Biochemist: The target is a VapC family toxin from a type II toxin-antitoxin system of Ignavibacteria, and the binder is a 68-residue minibinder.

The target sequence is: MNELVIDTNIFIYALDKNSMFNKISSDLLTGNDNALFTTTKNISEIFAITSKLNVSRTLINRFYAEVKLNIGILFPSNQSLEIFERLIKKYKPIGNRVYDFEIVSIMLSYDIKQIATFNKKDFVEIEEIKLLAL

The starting design is: MSDSDDDRSAEGIYERVRRAAAENGETFPEARERLREVFEEFQEELDARSSSSSSSLSLSDLLDEFED

A model of the two together, with the target as the first chain:
């Protein structure tokens, strides 16, 4: 079973049936082919995006509760900070791209090297990880 | 805080997730199916608001703005 980190956009597309990526994202999240993980940074992003919707807070909180029951959550650590420092020195990201390296540093601290994301352009240059073919 | 030994590895974290389903009296595939039900409920609420409101932002629009 492959260990796979799920980026924020996969969750968001799974919630939006009008997205052309809805079926791929929903099937990935509900399938049994991979051991699924996400990071605390991704959790904060999910709330940042969904809180702007005109839907009940009860429904948003229920979605998060189900995420916790189905997906392993990865936390930052001293080791992930050391990895982050090395990645920042190597890649020198600017602006919001720095947050992508927060995600990468956390997943690498758990020896997880594969990520699923539709934001391929921001991750494809990072030699330490592999993108799941979507 | 949680069980620190289980939280030190990806394998330990995932095994705790799988055990949580059993503690709720369900299989892991059943927990997965409940997640799909939440996706459907979320979309139903979005559809109801979209048909009744002229000012709603879509999830795709919010995601695009967030990723810019």
């Amino acid at each position: 079973m492959n260990e796979l980190v799920i980026d924020t956009n996969i969750f968001i597309y799974a919630l939006d049936k009008n997205s052309m990526f809805n079926k791929i994202s929903s099937d990935l999240l509900t399938g049994n082919d991979n051991a699924l993980f996400t990071t605390t940074k991704n959790i904060s992003e999910i709330f940042a995006i969904t809180s702007k919707l005109n839907v009940s807070r009860t429904l948003i909180n229920r979605f998060y509760a189900e995420v916790k029951l189905n997906i392993g959550i990865l936390f930052p650590s001293n080791q992930s900070l050391e990895i982050f420092e090395r990645l920042i020195k190597k890649y020198k990201p600017i602006g919001n791209r720095v947050y992508d390296f927060e995600i990468v540093s956390i997943m690498l601290s758990y020896d997880i090297k594969q990520i699923a994301t539709f934001n391929k352009k921001d991750f494809v240059e990072i030699e330490e990880i592999k993108l799941l073919a979507l | 805080m949680s069980d620190s030994d289980d939280d030190r590895s990806a394998e330990g974290i995932y095994e705790r997730v799988r055990r949580a389903a059993a503690e709720n009296g369900e299989t892991f595939p059943e927990a997965r199916e409940r997640l799909r039900e939440v996706f459907e409920e979320f979309q139903e609420e979005l559809d109801a608001r979209s048909s009744s409101s002229s000012s709603s932002l879509s999830l795709s629009d919010l995601l695009d703005e967030f990723e810019d």

Where on the target does it sit?

Structural biologist: Across a mostly helical surface. Binder helix 3 runs over the target's hydrophobic L15, L29, V55, L59 and F63, bordered by charged side chains. Helix 2 lies against the target's F37 strand, and helix 4 near target I12 and I49. All the structures and outcomes here are a model's predictions, plausible but untested by experiment.

Biochemist: The first step pairs Q43→G in binder helix 3 with F66→Y in helix 4. What happens?

Structural biologist: The rank is about the same, so neither is kept. Glycine gives up a hydrogen bond to the backbone of target K17, while binder E40 gains a salt bridge to that lysine, perhaps compensating. Tyrosine keeps the ring against target E45 and I49 and adds A48.

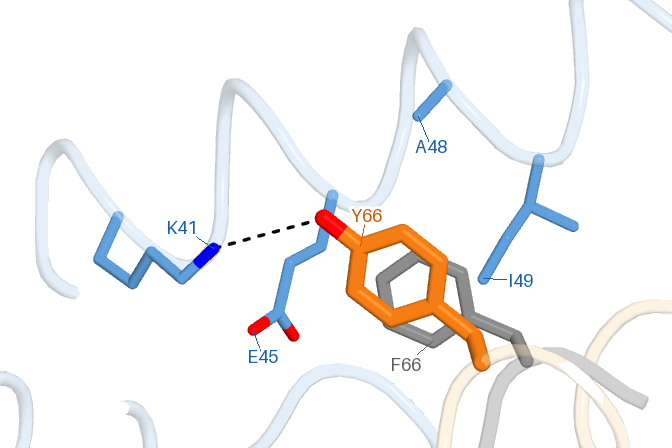
F66→Y beside target K41, E45, A48 and I49, with the old side chain gray, the new one orange and target residues blue. The close-ups each come from a single predicted structure, whose polar contacts are dashed; only those that persist from model to model count as bonds in the text.

Biochemist: What about L63→R in helix 4?

Structural biologist: Predicted binding hardly changes, and leucine stays. It lies against target N9, I12 and Y13, whereas arginine only grazes Y13. The contacts don't explain why that loss is tolerated.

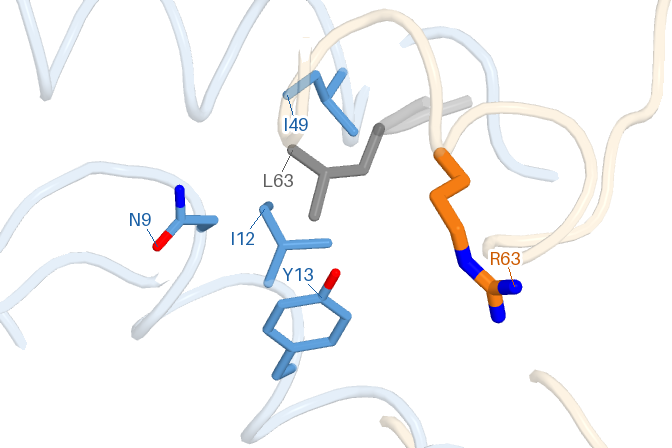
L63→R with target N9, I12, Y13 and I49.

Biochemist: And L35→M in helix 3 with L59→F in helix 4?

Structural biologist: They rank level with the start and are dropped. Methionine trades target F63 for T30, while phenylalanine meets the same target I12, L15, D16 and L53 as leucine. Both positions remain hydrophobic, which may be why little changes.

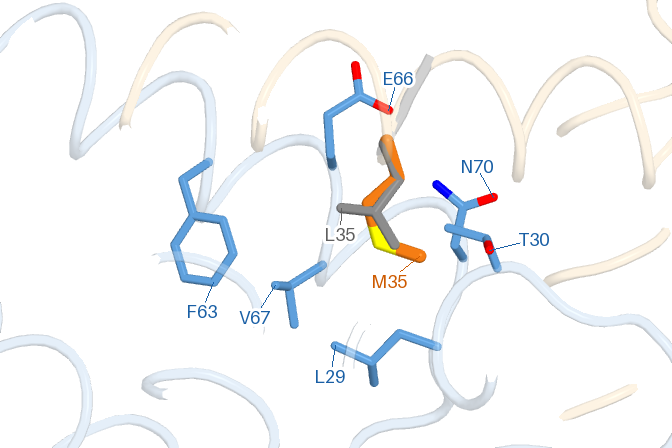
L35→M near target L29, T30, F63 and N70.

Biochemist: What does V38→F do in helix 3?

Structural biologist: It is predicted to strengthen binding and gives the best design so far. The ring keeps valine's contacts with target R62, F63 and E66 and reaches L59 too. That extra coverage may help, though other contacts also shift, including a new salt bridge from binder E40 to target K17.

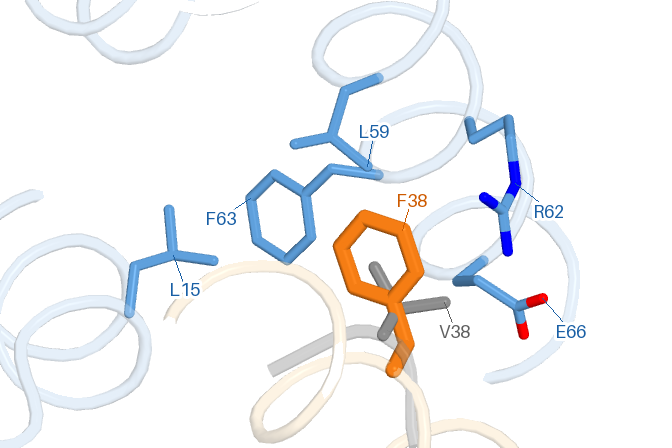
V38→F among target L59, R62, F63 and E66.

Biochemist: On that background, how do F39→R in helix 3 and L63→V fare?

Structural biologist: They rank far lower and are discarded. Binder F39 touches target A14, L15, S26, T30 and F63, but arginine retains only A14. Valine preserves leucine's partners, so a charge in a largely hydrophobic patch is the likelier cause, though the pair doesn't isolate it.

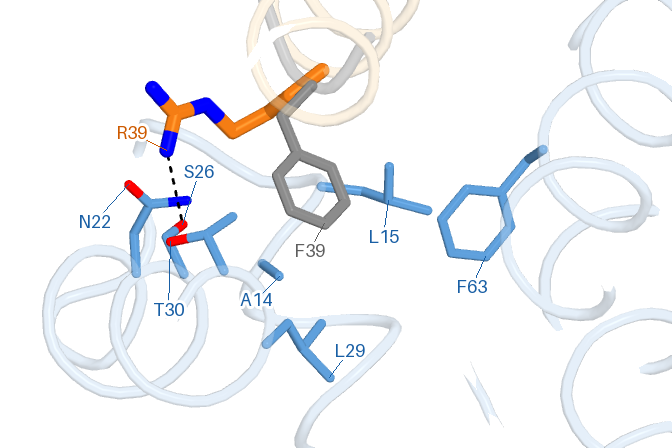
F39→R with target A14, L15, S26, T30 and F63.

Biochemist: Next, E11→T in helix 2 with E45→A in helix 3?

Structural biologist: The ranking holds steady, and neither is adopted. Position 11 only brushes target E3 either way. Alanine loses the hydrogen bond to the target's S56 backbone and most packing against V55 and L59, so these seem dispensable here.

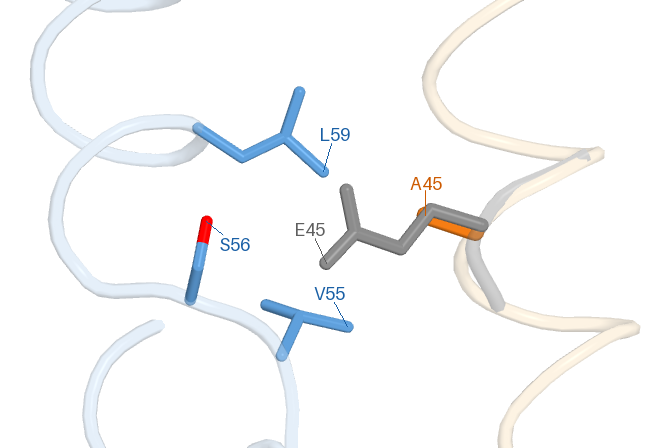
E45→A beside target V55, S56 and L59.

Biochemist: What about Q43→G alone?

Structural biologist: It ranks alongside the best design so far, which keeps glutamine. The hydrogen bond to the target's K17 backbone disappears again, suggesting it contributes little overall.

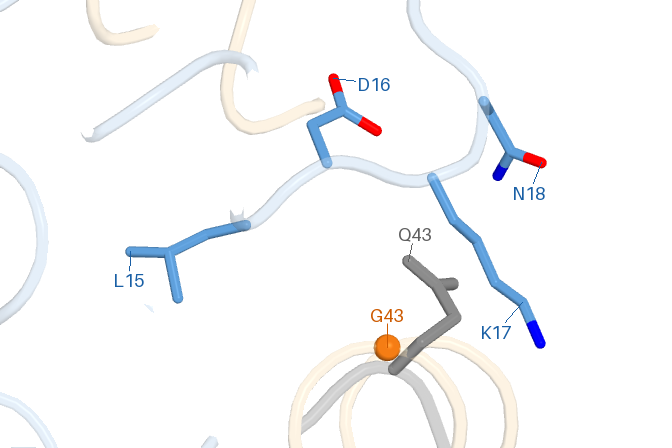
Q43→G near target L15, D16, K17 and N18.

Biochemist: And F28→V, early in helix 3?

Structural biologist: There is no clear change in predicted binding, so phenylalanine remains. Valine scarcely reaches target N70, where the ring rests, but binder P29 picks up target N32, possibly offsetting the loss.

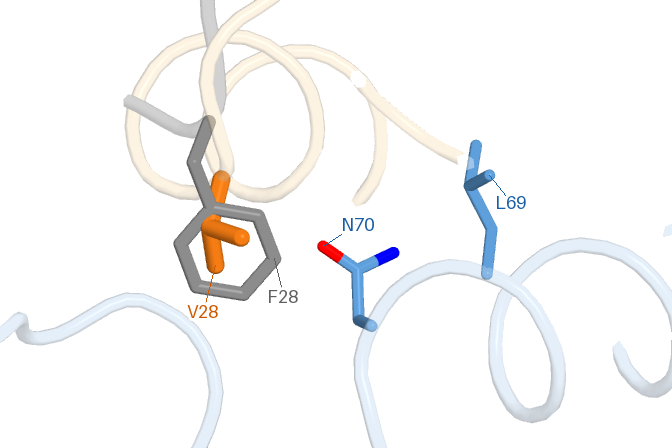
F28→V with target L69 and N70.

Biochemist: What comes of F39→Y together with F66→I?

Structural biologist: The pair is predicted to weaken binding and is set aside. Tyrosine hydrogen-bonds to the backbone of target F11, while isoleucine loses target A48. The links from binder E40 to target K17 and binder S60 to target D16 also vanish. Accommodating a hydroxyl may disturb the interface, but either substitution could be responsible.

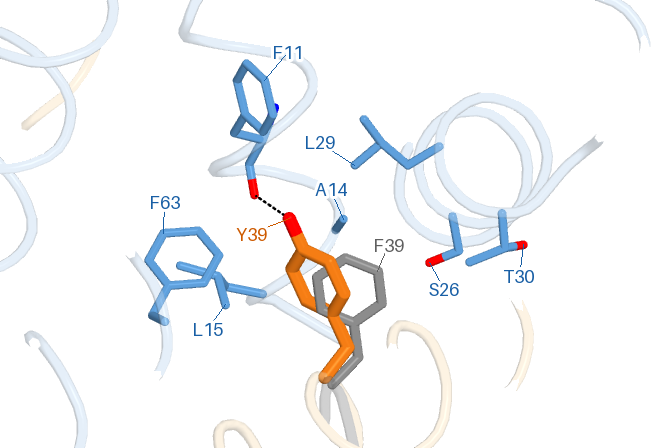
F39→Y among target F11, A14, L15, L29 and F63.

Biochemist: How about L35→F with L59→P?

Structural biologist: That ranks higher, and both are carried forward. Leucine 35 touches target L29, T30 and N70; phenylalanine adds F63, E66 and V67, plausibly filling the space between target helices better. Proline loses target I12 but keeps L15, D16 and L53, and may suit the start of helix 4. Their contributions can't be separated.

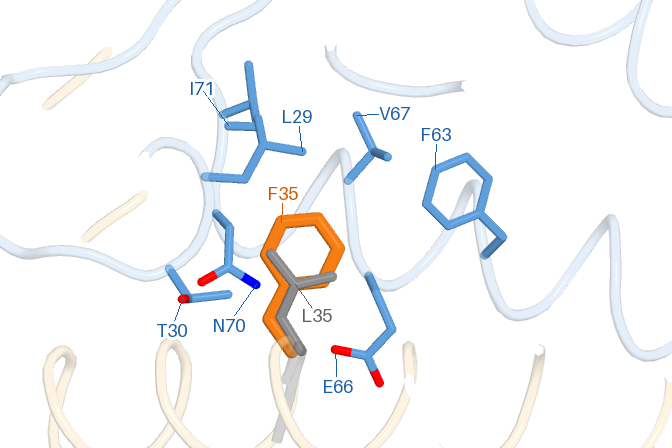
L35→F among target L29, T30, F63, E66, V67 and N70.

Biochemist: What does S58→K do, in the loop before helix 4?

Structural biologist: It ranks lower, so serine stays. Either residue only skims target D16 and L53, and binder E65 even gains a salt bridge to target K52. The contacts leave this result unexplained.

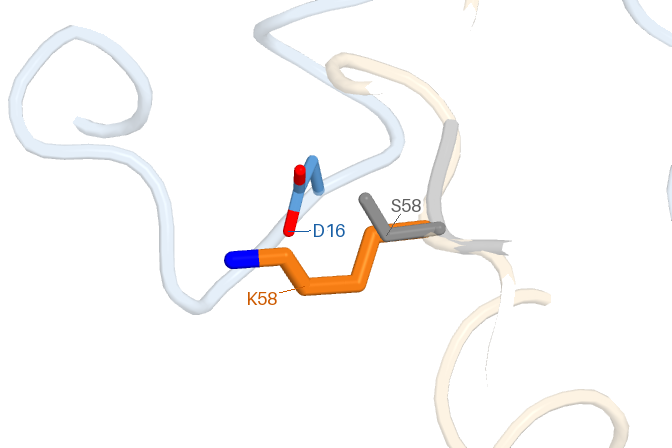
S58→K beside target D16.

Biochemist: And F66→W?

Structural biologist: Predicted binding is essentially unchanged, and it isn't retained. The larger ring finds the same target E45 and I49, so its bulk appears to add nothing.

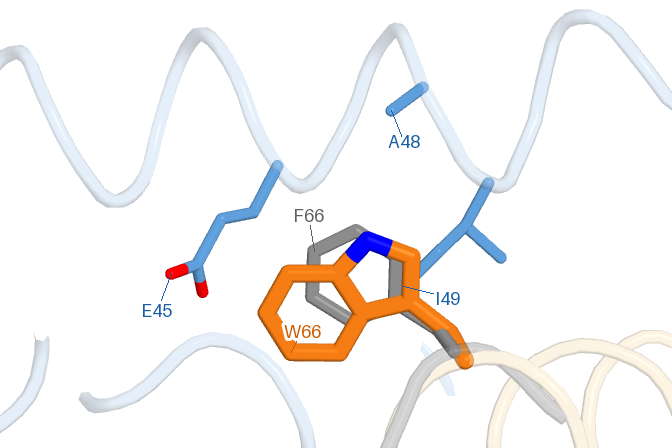
F66→W with target E45, A48 and I49.

Biochemist: The next step combines F35→L and F42→H, both in helix 3. How does it rank?

Structural biologist: Far lower, so both phenylalanines stay. Leucine gives up target F63, E66 and V67. The more polar histidine keeps target L59 and hydrogen-bonds to R62, but loses L15, L53 and V55. Thinner hydrophobic packing at both sites probably hurts, in unknown proportions.

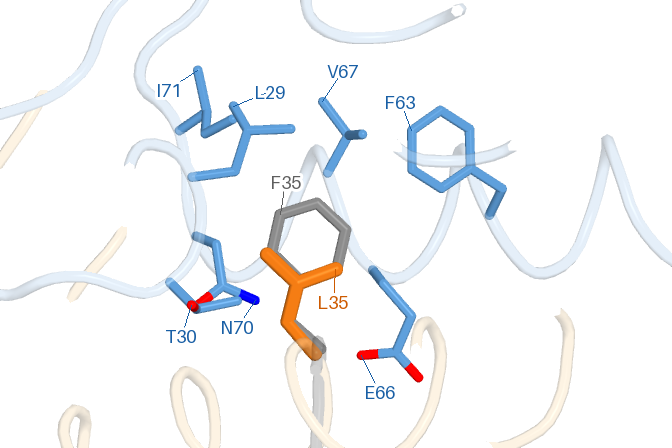
F35→L near target L29, F63, E66 and V67.

Biochemist: What about D7→E in helix 1 and V17→F in helix 2?

Structural biologist: Together they are predicted to weaken binding greatly, and neither survives. Glutamate makes a backbone hydrogen bond with target Y110, and the ring extends from target N70 to L69, I71 and G72. However, binder R32 loses a hydrogen bond to target N70, and binder R34 its salt bridge to target E66. The ring may displace its neighbours, though it isn't tested alone.

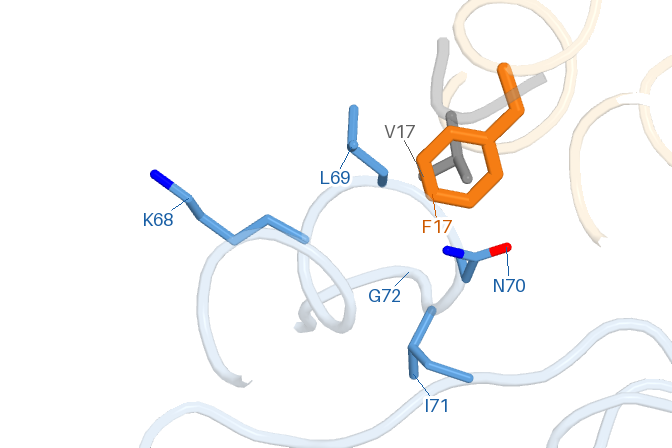
V17→F beside target L69, N70, I71 and G72.

Biochemist: And F28→L with the loop substitution S56→G?

Structural biologist: The rank barely moves, and both are left behind. Leucine makes only glancing contact with target L69 and N70, while glycine loses serine's faint touch on target N54. Neither original side chain seems essential.

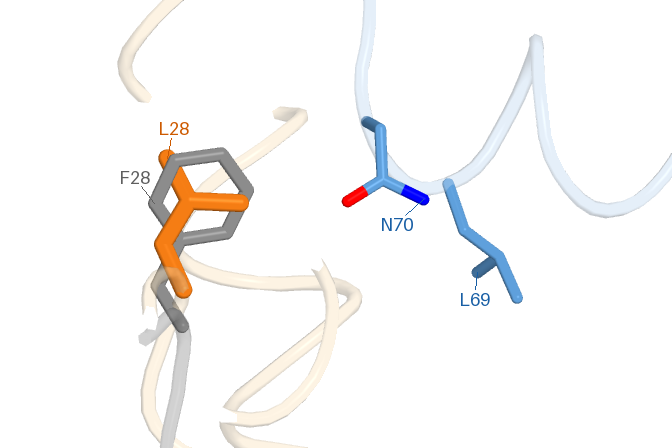
F28→L with target L69 and N70.

Biochemist: What happens with F38→N?

Structural biologist: It ranks about equally, so F38 remains. Asparagine keeps target F63 and E66 but loses L59 and R62, while binder E41 picks up target L59. The ring's earlier advantage may therefore depend on its surroundings, which now include binder F35.

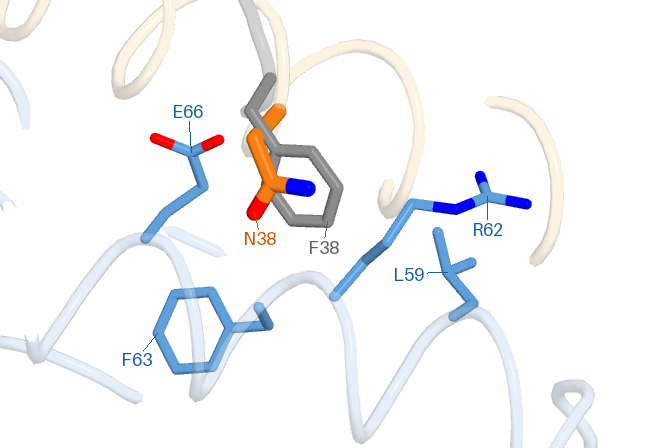
F38→N among target L59, R62, F63 and E66.

Biochemist: And F39→I?

Structural biologist: Predicted binding stays much the same, and phenylalanine is kept. Isoleucine only lightly touches the ring's patch, while binder F42 gains target F63 and binder Q43 gains target L15. Given the arginine and tyrosine designs, staying nonpolar may matter more here than size.

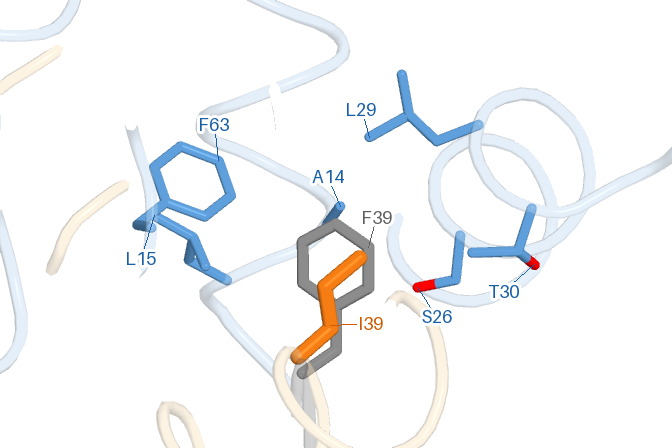
F39→I near target A14, L15, L29, T30 and F63.

Biochemist: How do D47→A in helix 3 and S58→T compare?

Structural biologist: They make no appreciable difference to the rank and aren't adopted. Position 47 has no lasting target contact either way, and threonine, like serine, just grazes target D16 and L53.

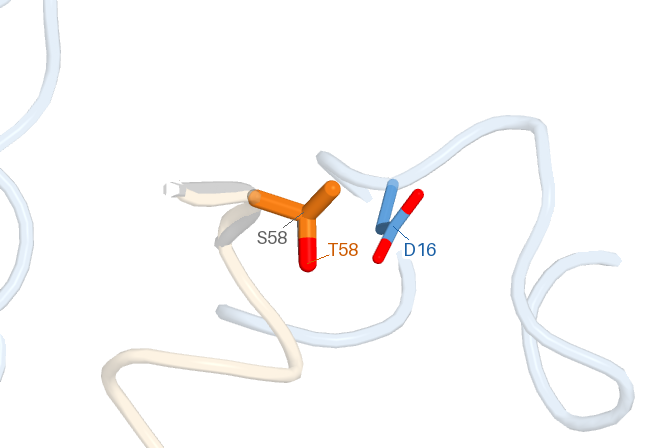
S58→T beside target D16.

Biochemist: What about Y14→H in helix 2 with F28→L?

Structural biologist: This roughly ties with the best design so far, which stands. Histidine rests on target A35 and F37 as tyrosine does, so a smaller ring seems sufficient. Leucine again loosens the contact with target N70.

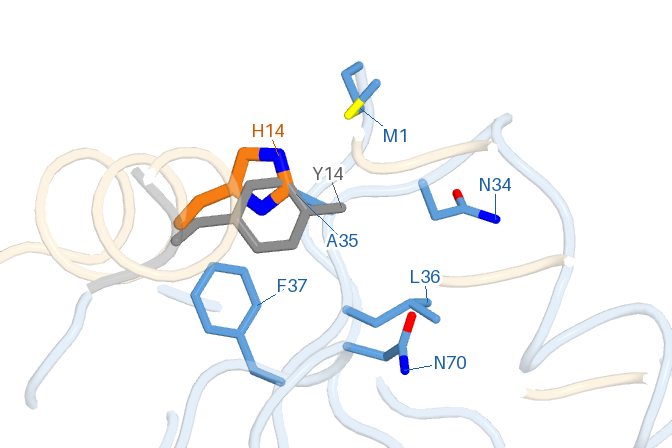
Y14→H with target A35, L36 and F37.

Biochemist: Which design is best overall?

Structural biologist: The one carrying V38→F, L35→F and L59→P. It ranks far higher than the start, and its interface is predicted with confidence.

Its sequence is: MSDSDDDRSAEGIYERVRRAAAENGETFPEARERFREFFEEFQEELDARSSSSSSSLSPSDLLDEFED

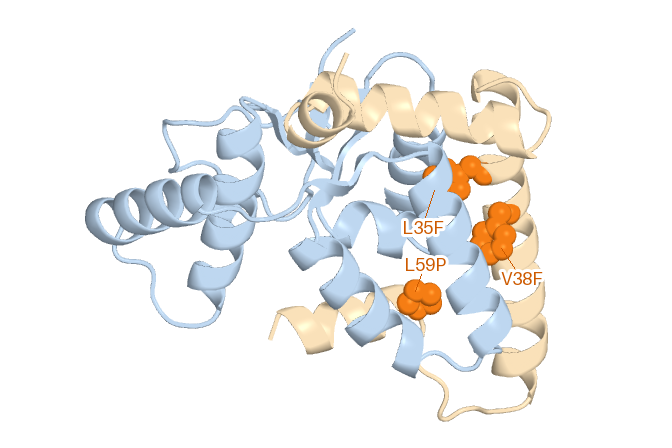
The whole final complex, with the target pale blue, the binder pale orange and side chains that differ from the start as orange spheres.

Biochemist: So what does this target want from a binder?

Structural biologist: The predictions favor a hydrophobic face on binder helix 3, covering the target's L15, L29, V55 and F63. That means phenylalanine at 35 and 42 and a nonpolar residue at 39, although much of the evidence comes from paired substitutions. Phenylalanine at 38 ranks above valine, but asparagine does about as well in the later background.

Around that face, the favored design pairs binder R32 with target N70, and binder R34, R36, E40 and E41 with oppositely charged target E66, D27, K17 and R62, respectively. Proline fits at binder position 59, while 28, 43, 45 and 63 tolerate change, and 66 accepts other aromatic rings.

The predictions argue against lysine at binder position 58 and, less certainly, against arginine or tyrosine at 39, histidine at 42 and a bulky ring at 17. They favor keeping the central hydrophobic packing and its polar border together, since added contacts alone don't ensure a higher rank.